# Designing a nanobody against cytochrome c oxidase assembly factor 6 homolog

A tryptophan, with the largest of all side chains, marks this site on the cytochrome c oxidase assembly factor 6 homolog from Coemansia. The surrounding helices carry aromatic rings, leucines and several arginines. Every structure and binding outcome here comes from computation, not experiment.

Target sequence, possibly a single domain: MSEKTPIPSREERQQCHLARDAYLACLDKSGIDDPSKAGAACDGLRQKVFGTCPESWATYFLQLRAMQKKKERDMEQTAKRLGH

Starting nanobody: QVQLVESGGGSVQAGGSLRLSCAASGNTYGLTIMGWFRQGPGKEREGVASINTYSGSTYYTDSVKGRFTISQDNAKNTIYLQMNSLKPEDTAMYFCAGAEGPYVDPGNDESYDYWGRGTQVTVSS

Modelled complex:
């Protein structure tokens, strides 16, 4: 088989993005910023992400969310210090 | 999902300049690549320029190198296309496009997940 895997089709990417969004929404509803600390919450949706997305894509999206959540926490801490 | 909204199109004479903007809204954290495609009368849509939102690396099709500059404002989730030295052959509907994922072929429209409705650029001689 070729070592170079083509980019997933538009349909495959759409399904991956839907699975990602469902999992990330579950984490948000559960108040979980760091998925590695989620415990058993949202496990089924996590499994769907890794079953639907290429592994590198799933990992990438989780890393981006972690970065976004850190930025949001930093902005909240700045607002508290300014007394608002 | 992500919405892309272009602005800045219009009519100019050859040699003129225009600056296009594309603002992304919605769940934009996963947008790795944003860029511009164009479709002229009777032509297939072609990639013009793109930018990797993380590395800042850019792509340009040969016919616009040295005349067009793509840039970004990450705080606003917005990209720009500065178009200088415009020619009548640059006349086209210009579309903003965006893609999510760690790998995107910047000149291939099949790699892009989101598309704006387009903004017309008309260059008269």
């Amino acid at each position: 088989m070729s070592e170079k895997t083509p980019i997933p089709s538009r349909e495959e990417r759409q399904q991956c993005h839907l699975a990602r969004d469902a999992y990330l929404a579950c984490l948000d509803k559960s108040g979980i910023d760091d998925p590695s600390k989620a415990g058993a919450a949202c496990d089924g949706l996590r499994q769907k992400v890794f079953g639907t997305c290429p592994e590198s894509w799933a990992t990438y999206f989780l890393q981006l969310r972690a970065m976004q959540k850190k930025k949001e926490r930093d902005m909240e801490q700045t607002a508290k210090r300014l007394g608002h | 999902q992500v919405q892309l909204v272009e602005s800045g199109g219009g009519s100019v004479q050859a040699g003129g300049s225009l600056r296009l903007s594309c603002a992304a809204s919605g769940n934009t954290y996963g947008l790795t690549i944003m860029g511009w495609f164009r479709q002229g009368p009777g032509k297939e849509r072609e990639g013009v320029a793109s930018i990797n939102t993380y590395s800042g690396s850019t792509y340009y099709t040969d016919s616009v190198k040295g005349r067009f500059t793509i840039s970004q404002d990450n705080a606003k989730n917005t990209i720009y296309l500065q178009m200088n030295s415009l020619k009548p052959e640059d006349t086209a509907m210009y579309f903003c496009a965006g893609a999510e994922g760690p790998y995107v072929d910047p000149g291939n429209d099949e790699s892009y997940d989101y598309w704006g409705r387009g903004t017309q650029v008309t260059v008269s001689s």

Numbering runs sequentially along each chain, without an antibody scheme. The binder's CDR1 and CDR2 meet target L24, Y60 and L64, while CDR3 reaches I7, R10, R13, H17, R20, W57 and Y60. Each mutant is built from the running best and compared with it.

## T32Q and E110K

T to Q at position 32 with E to K at position 110 is predicted to bind far worse. Binder T32 hydrogen-bonds to target Y60, and E110 forms a salt bridge with target R10. Lysine may be repelled there, but the mutant has no reliable pose, and either mutation could be responsible.

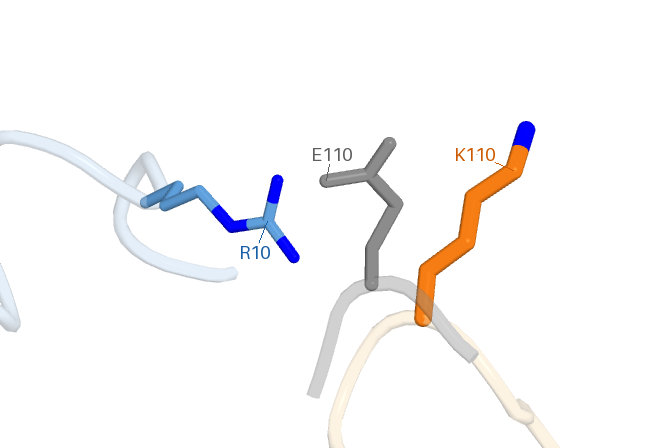
E110K beside target R10, with the old side chain gray, the new one orange and target residues blue. Throughout, dashed lines are the polar contacts of just the one model drawn; the text follows the consensus of the predictions, so the two can differ.

## T32V

T to V at position 32 ranks worse. Valine keeps threonine's shape without its hydroxyl, and the pose becomes uncertain. The hydrogen bond to target Y60 probably helps in this setting.

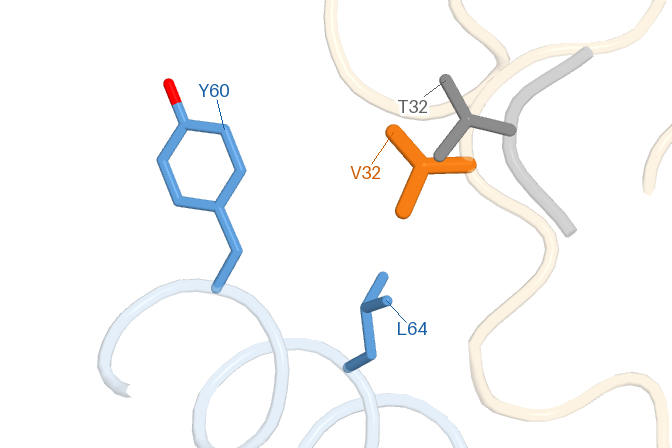
T32V with target Y60 and L64.

## P102M and E110Q

Combining P to M at position 102 with E to Q at position 110 gives a poorer predicted binder. Gone are the rigid ring against target W57 and Y60 and the charge paired with target R10. No dependable pose emerges, and the two effects cannot be separated.

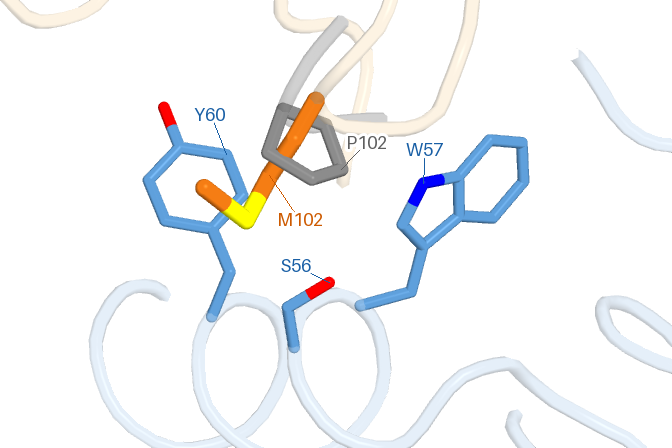
P102M with target S56, W57 and Y60.

## V104I and G107S

V to I at position 104 with G to S at position 107 is predicted to be tolerated, with no gain. Binder V104 only grazes target I7, and neither new residue holds a lasting contact. The starting design stays the running best.

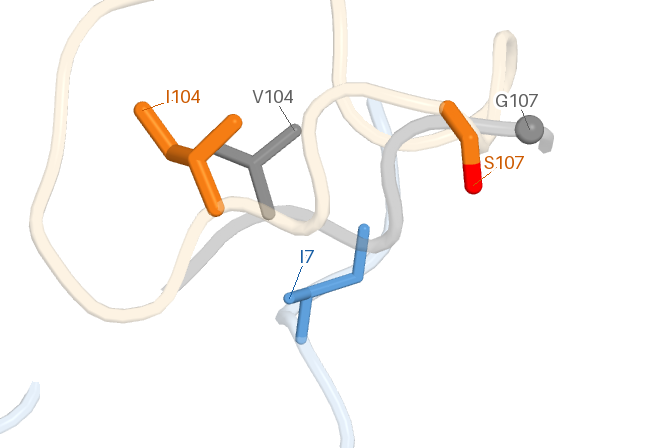
V104I and G107S with target I7.

## Y112S and D113T

With Y to S at position 112 and D to T at position 113, predicted affinity is much lower. Binder Y112 only brushes the target, whereas D113 lies against H17 and pairs with R13. Losing that charge is a plausible cause, though the mutations are confounded and the new pose is uncertain.

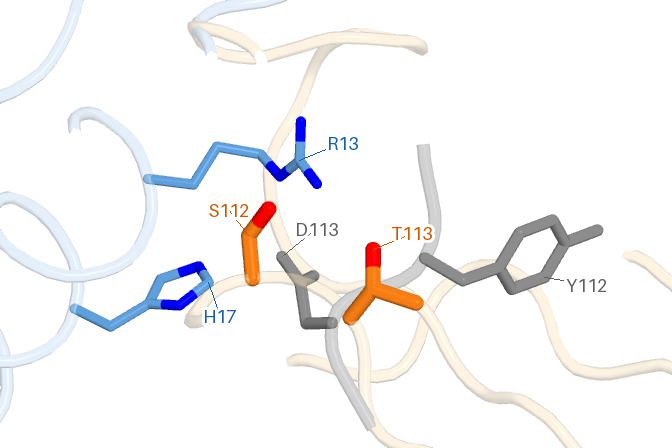
D113T and Y112S laid onto the earlier pose, with target R13 and H17.

## P102S and Y114W

P to S at position 102 plus Y to W at position 114 ranks far worse. Serine offers target W57 and Y60 little nonpolar surface, and tryptophan adds bulk where tyrosine skims target H17. Either could explain the lack of a credible pose.

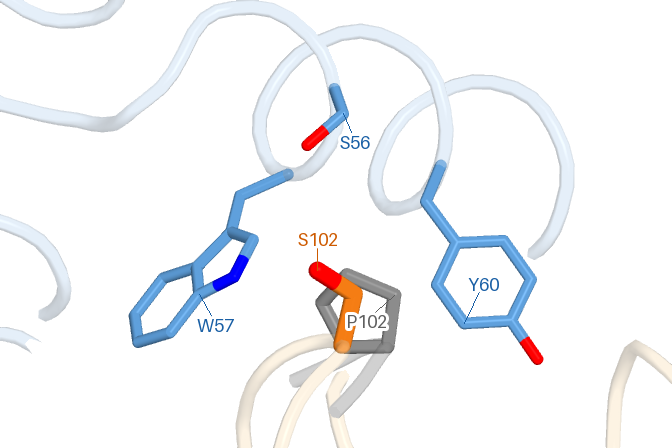
P102S with target S56, W57 and Y60.

## Y29L and D109S

Y to L at position 29 with D to S at position 109 leaves predicted affinity about level. Tyrosine rests on target L24 and L64, and leucine on L64, R65 and Q68, apparently an even trade. Position 109 stays marginal, and neither mutation is kept.

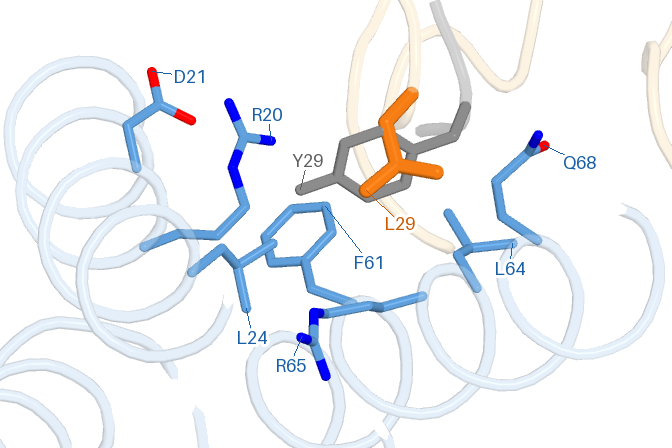
Y29L with nearby target residues, including L24, L64, R65 and Q68.

## G30D and D105T

G to D at position 30 with D to T at position 105 is predicted to be very damaging. The original residues only graze target L64 and I7, respectively, and the mutant cannot be placed reliably. A charge beside leucine may be costly, but contacts alone do not settle this.

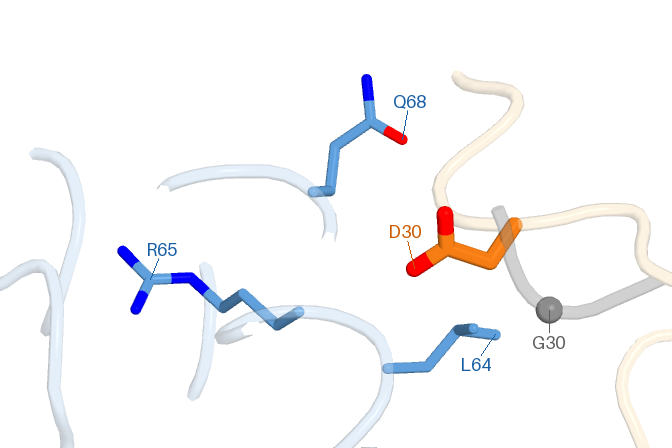
G30D with target L64, R65 and Q68.

## T32S and Y103D

T to S at position 32 with Y to D at position 103 is predicted to bind better. Serine packs against target Y60 in place of threonine's hydrogen bond. Aspartate trades tyrosine's contact with target I7 for a hydrogen bond to W57, whose ring NH can donate to a carboxylate. Binder Y112 also gains a backbone hydrogen bond to target R10. Both mutations enter the running best, with neither credited alone.

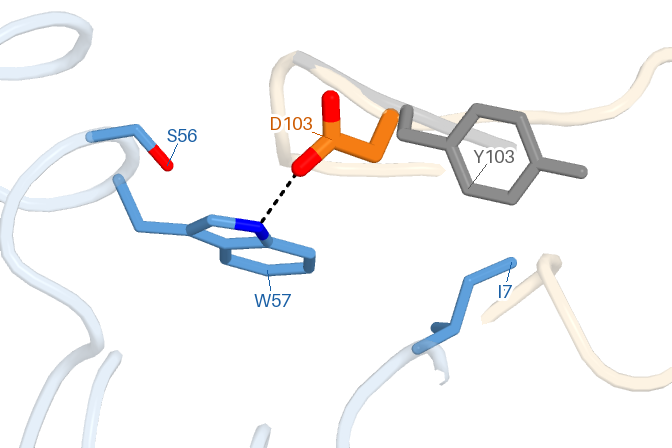
Y103D with target I7, S56 and W57.

## S32R and D109P

Predicted affinity is much higher with S to R at position 32 and D to P at position 109. Position 32 shifts from target Y60 to L64, plausibly using arginine's long hydrocarbon stem. Proline just reaches target R10, where aspartate had no stable contact, and may stiffen CDR3.

Binder Y54 gains packing on target Y60 and a hydrogen bond to Q63, and binder Y29 bonds to the backbone of target F61. D103 loses its bond to target W57. The benefit may come from this wider resettling, and both mutations are carried forward.

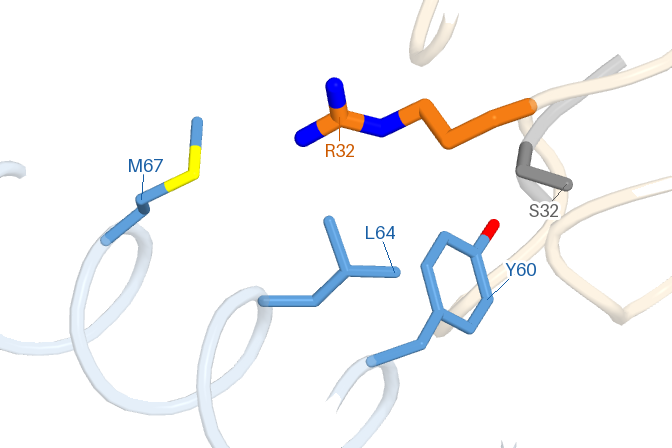
S32R with target Y60, L64 and M67.

## G30L

G to L at position 30 is predicted to be advantageous. Glycine offers a backbone hydrogen bond to target Y60, whereas leucine nestles against R20, F61 and L64, probably burying nonpolar surface. Binder Y29 gives up target R20, L24 and F61 and gains Q68. This mutant becomes the running best.

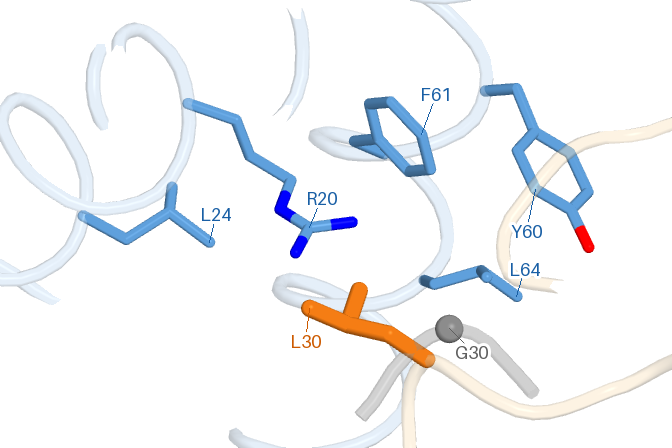
G30L with target R20, L24, Y60, F61 and L64.

## L30R

L to R at position 30 makes a far poorer predicted binder. Arginine forms a salt bridge with target D21, but sits near the like charge of target R20 and gives up leucine's packing. Binder R32 and Y54 also lose packing. New hydrogen bonds elsewhere apparently cannot compensate.

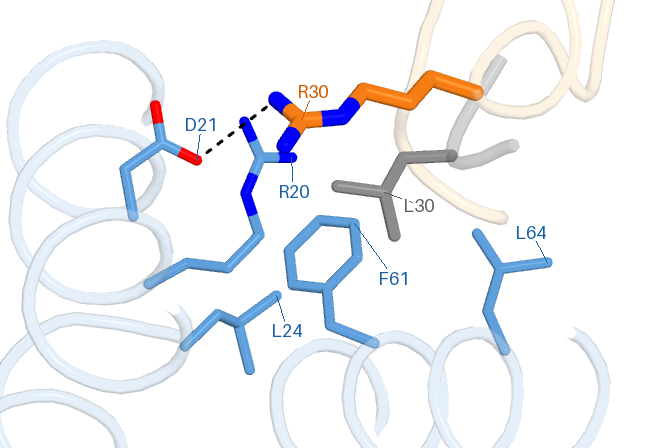
L30R with target R20, D21, L24, F61 and L64.

## V104I

V to I at position 104, this time alone, ranks far worse. Both residues only graze target I7, so local contacts do not explain it. Binder L30 and R32 lose target L64, and Y54 loses target Y60, suggesting a shifted pose despite new hydrogen bonds from CDR3. A mutation tolerated in one background can be costly in another.

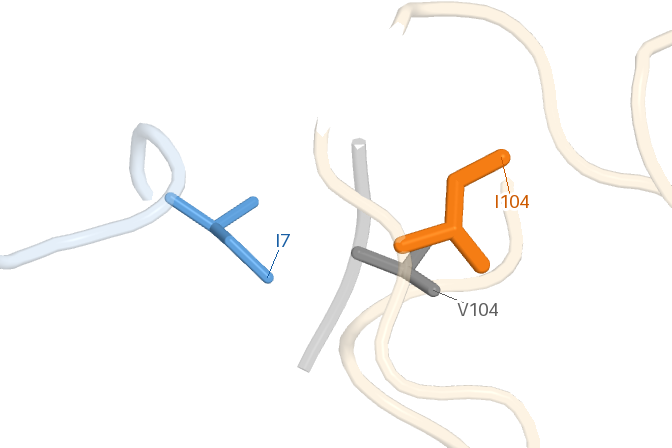
V104I with target I7.

## E100V and S111D

E to V at position 100 with S to D at position 111 is predicted to bind much worse. Valine cannot replace the salt bridge from binder E100 to target R20, while S111 is peripheral. The lost charge is the likelier cause, but no firm pose or single mutant confirms it.

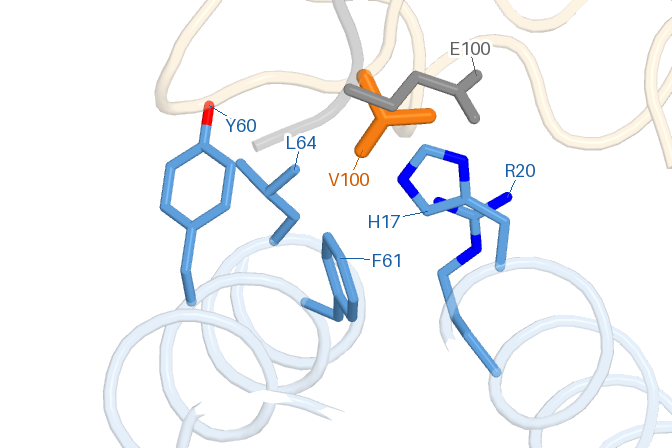
E100V with target H17, R20, Y60, F61 and L64.

## L30F and E110F

For L to F at position 30 with E to F at position 110, predicted affinity is lower. Binder F30 keeps leucine's partners and adds target L24, but Y29 loses target L64. F110 retains the backbone hydrogen bond to target R13. Crowding in CDR1 or the loss of an acid near arginines could be responsible.

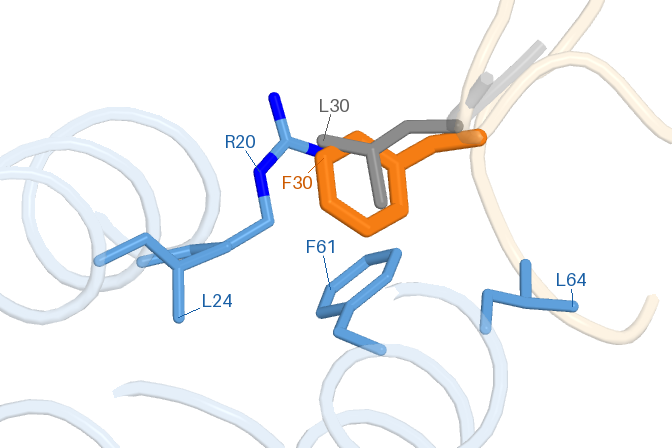
L30F with target R20, L24, F61 and L64.

## P102A

P to A at position 102 is predicted to be severely damaging. With no proline against target W57 and Y60, the pose is no longer well defined. This single mutation points to proline itself, probably for both its packing and its backbone constraint.

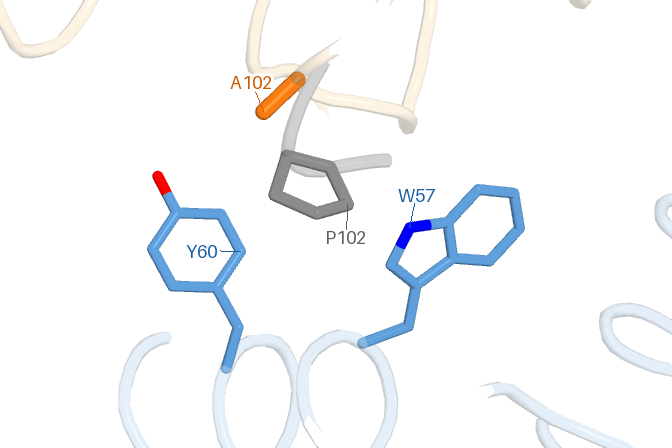
P102A with target W57 and Y60.

## P102V and Y112D

P to V at position 102 with Y to D at position 112 ranks much worse. No convincing pose preserves the packing on target W57 and Y60, or position 112's backbone bond to target R13. Valine seems no substitute for proline, though aspartate may share the blame.

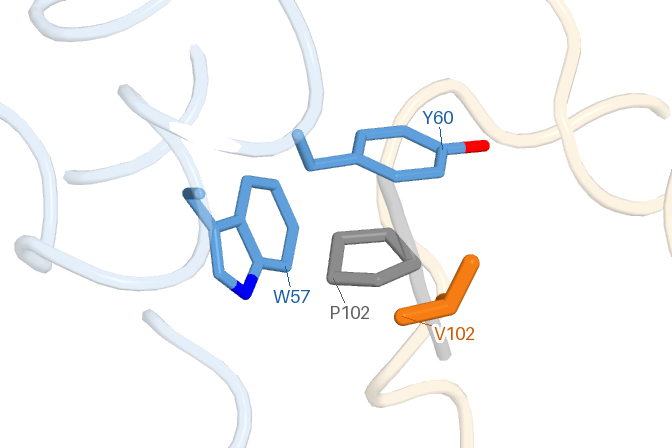
P102V laid onto the earlier pose, with target W57 and Y60.

## Y29R and G101F

Y to R at position 29 with G to F at position 101 is a much poorer predicted binder. Y29 lies against target L64, R65 and Q68, and G101 makes a backbone hydrogen bond to target Y60. Repulsion from R65 or crowding at 101 could explain why no clear pose remains.

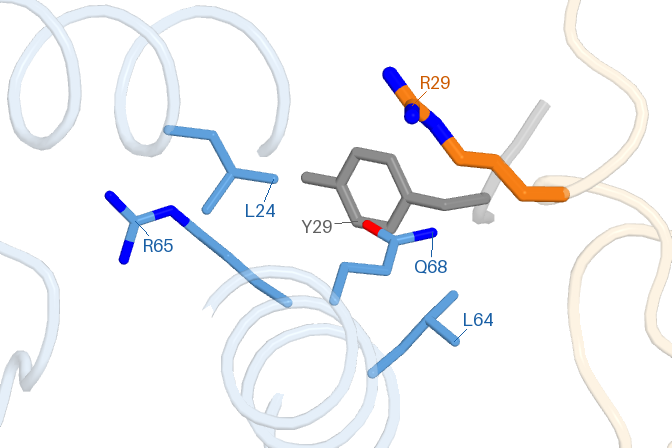
Y29R with target L24, L64, R65 and Q68.

## G101I and D103Y

G to I at position 101 with D to Y at position 103 is predicted to bind far worse. Isoleucine replaces glycine's backbone bond with packing on target W57, Y60 and F61. Tyrosine presses on target I7 and W57, which aspartate only brushes. Yet binder L30 loses target F61 and L64, and R32 loses L64, so the added bulk may displace CDR1.

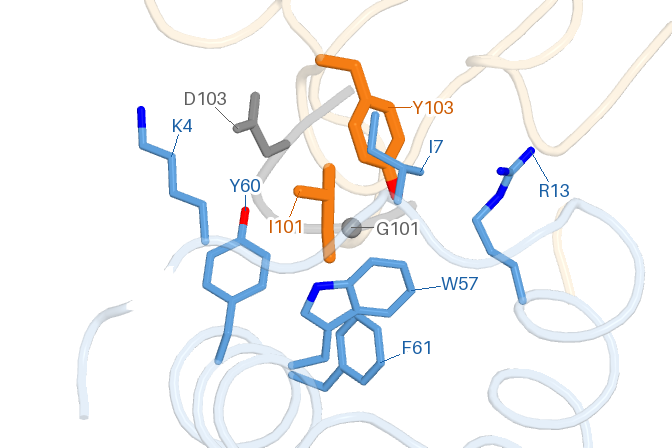
G101I and D103Y with nearby target residues, including I7, W57, Y60 and F61.

## The final design

The best design overall carries L30, R32, D103 and P109. It is predicted to bind far better than the start, with a confidently modelled interface.

Final sequence: QVQLVESGGGSVQAGGSLRLSCAASGNTYLLRIMGWFRQGPGKEREGVASINTYSGSTYYTDSVKGRFTISQDNAKNTIYLQMNSLKPEDTAMYFCAGAEGPDVDPGNPESYDYWGRGTQVTVSS

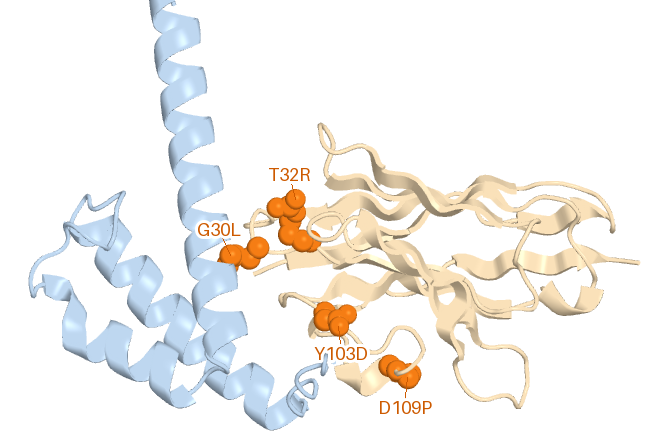
The final complex, with the target pale blue, the binder pale orange and side chains that differ from the start as orange spheres.

## What this target wants

The predictions favor nonpolar packing around target F61 and L64. Leucine suits binder position 30, supported by Y29, R32 and Y54, although R32's benefit is never isolated. Target W57 and Y60 favor proline at 102, preceded by a glycine whose backbone bonds to Y60.

The target's arginines appear to favor acids, with binder E100 paired to R20 and D113 to R13, while E110 and Y112 contribute backbone hydrogen bonds.

The predictions argue against replacing P102, putting a charge at 30, adding bulk at 101 or removing those acids, though much of this evidence comes from paired mutations. They also disfavor new contacts that come at the cost of CDR1's packing on target L64.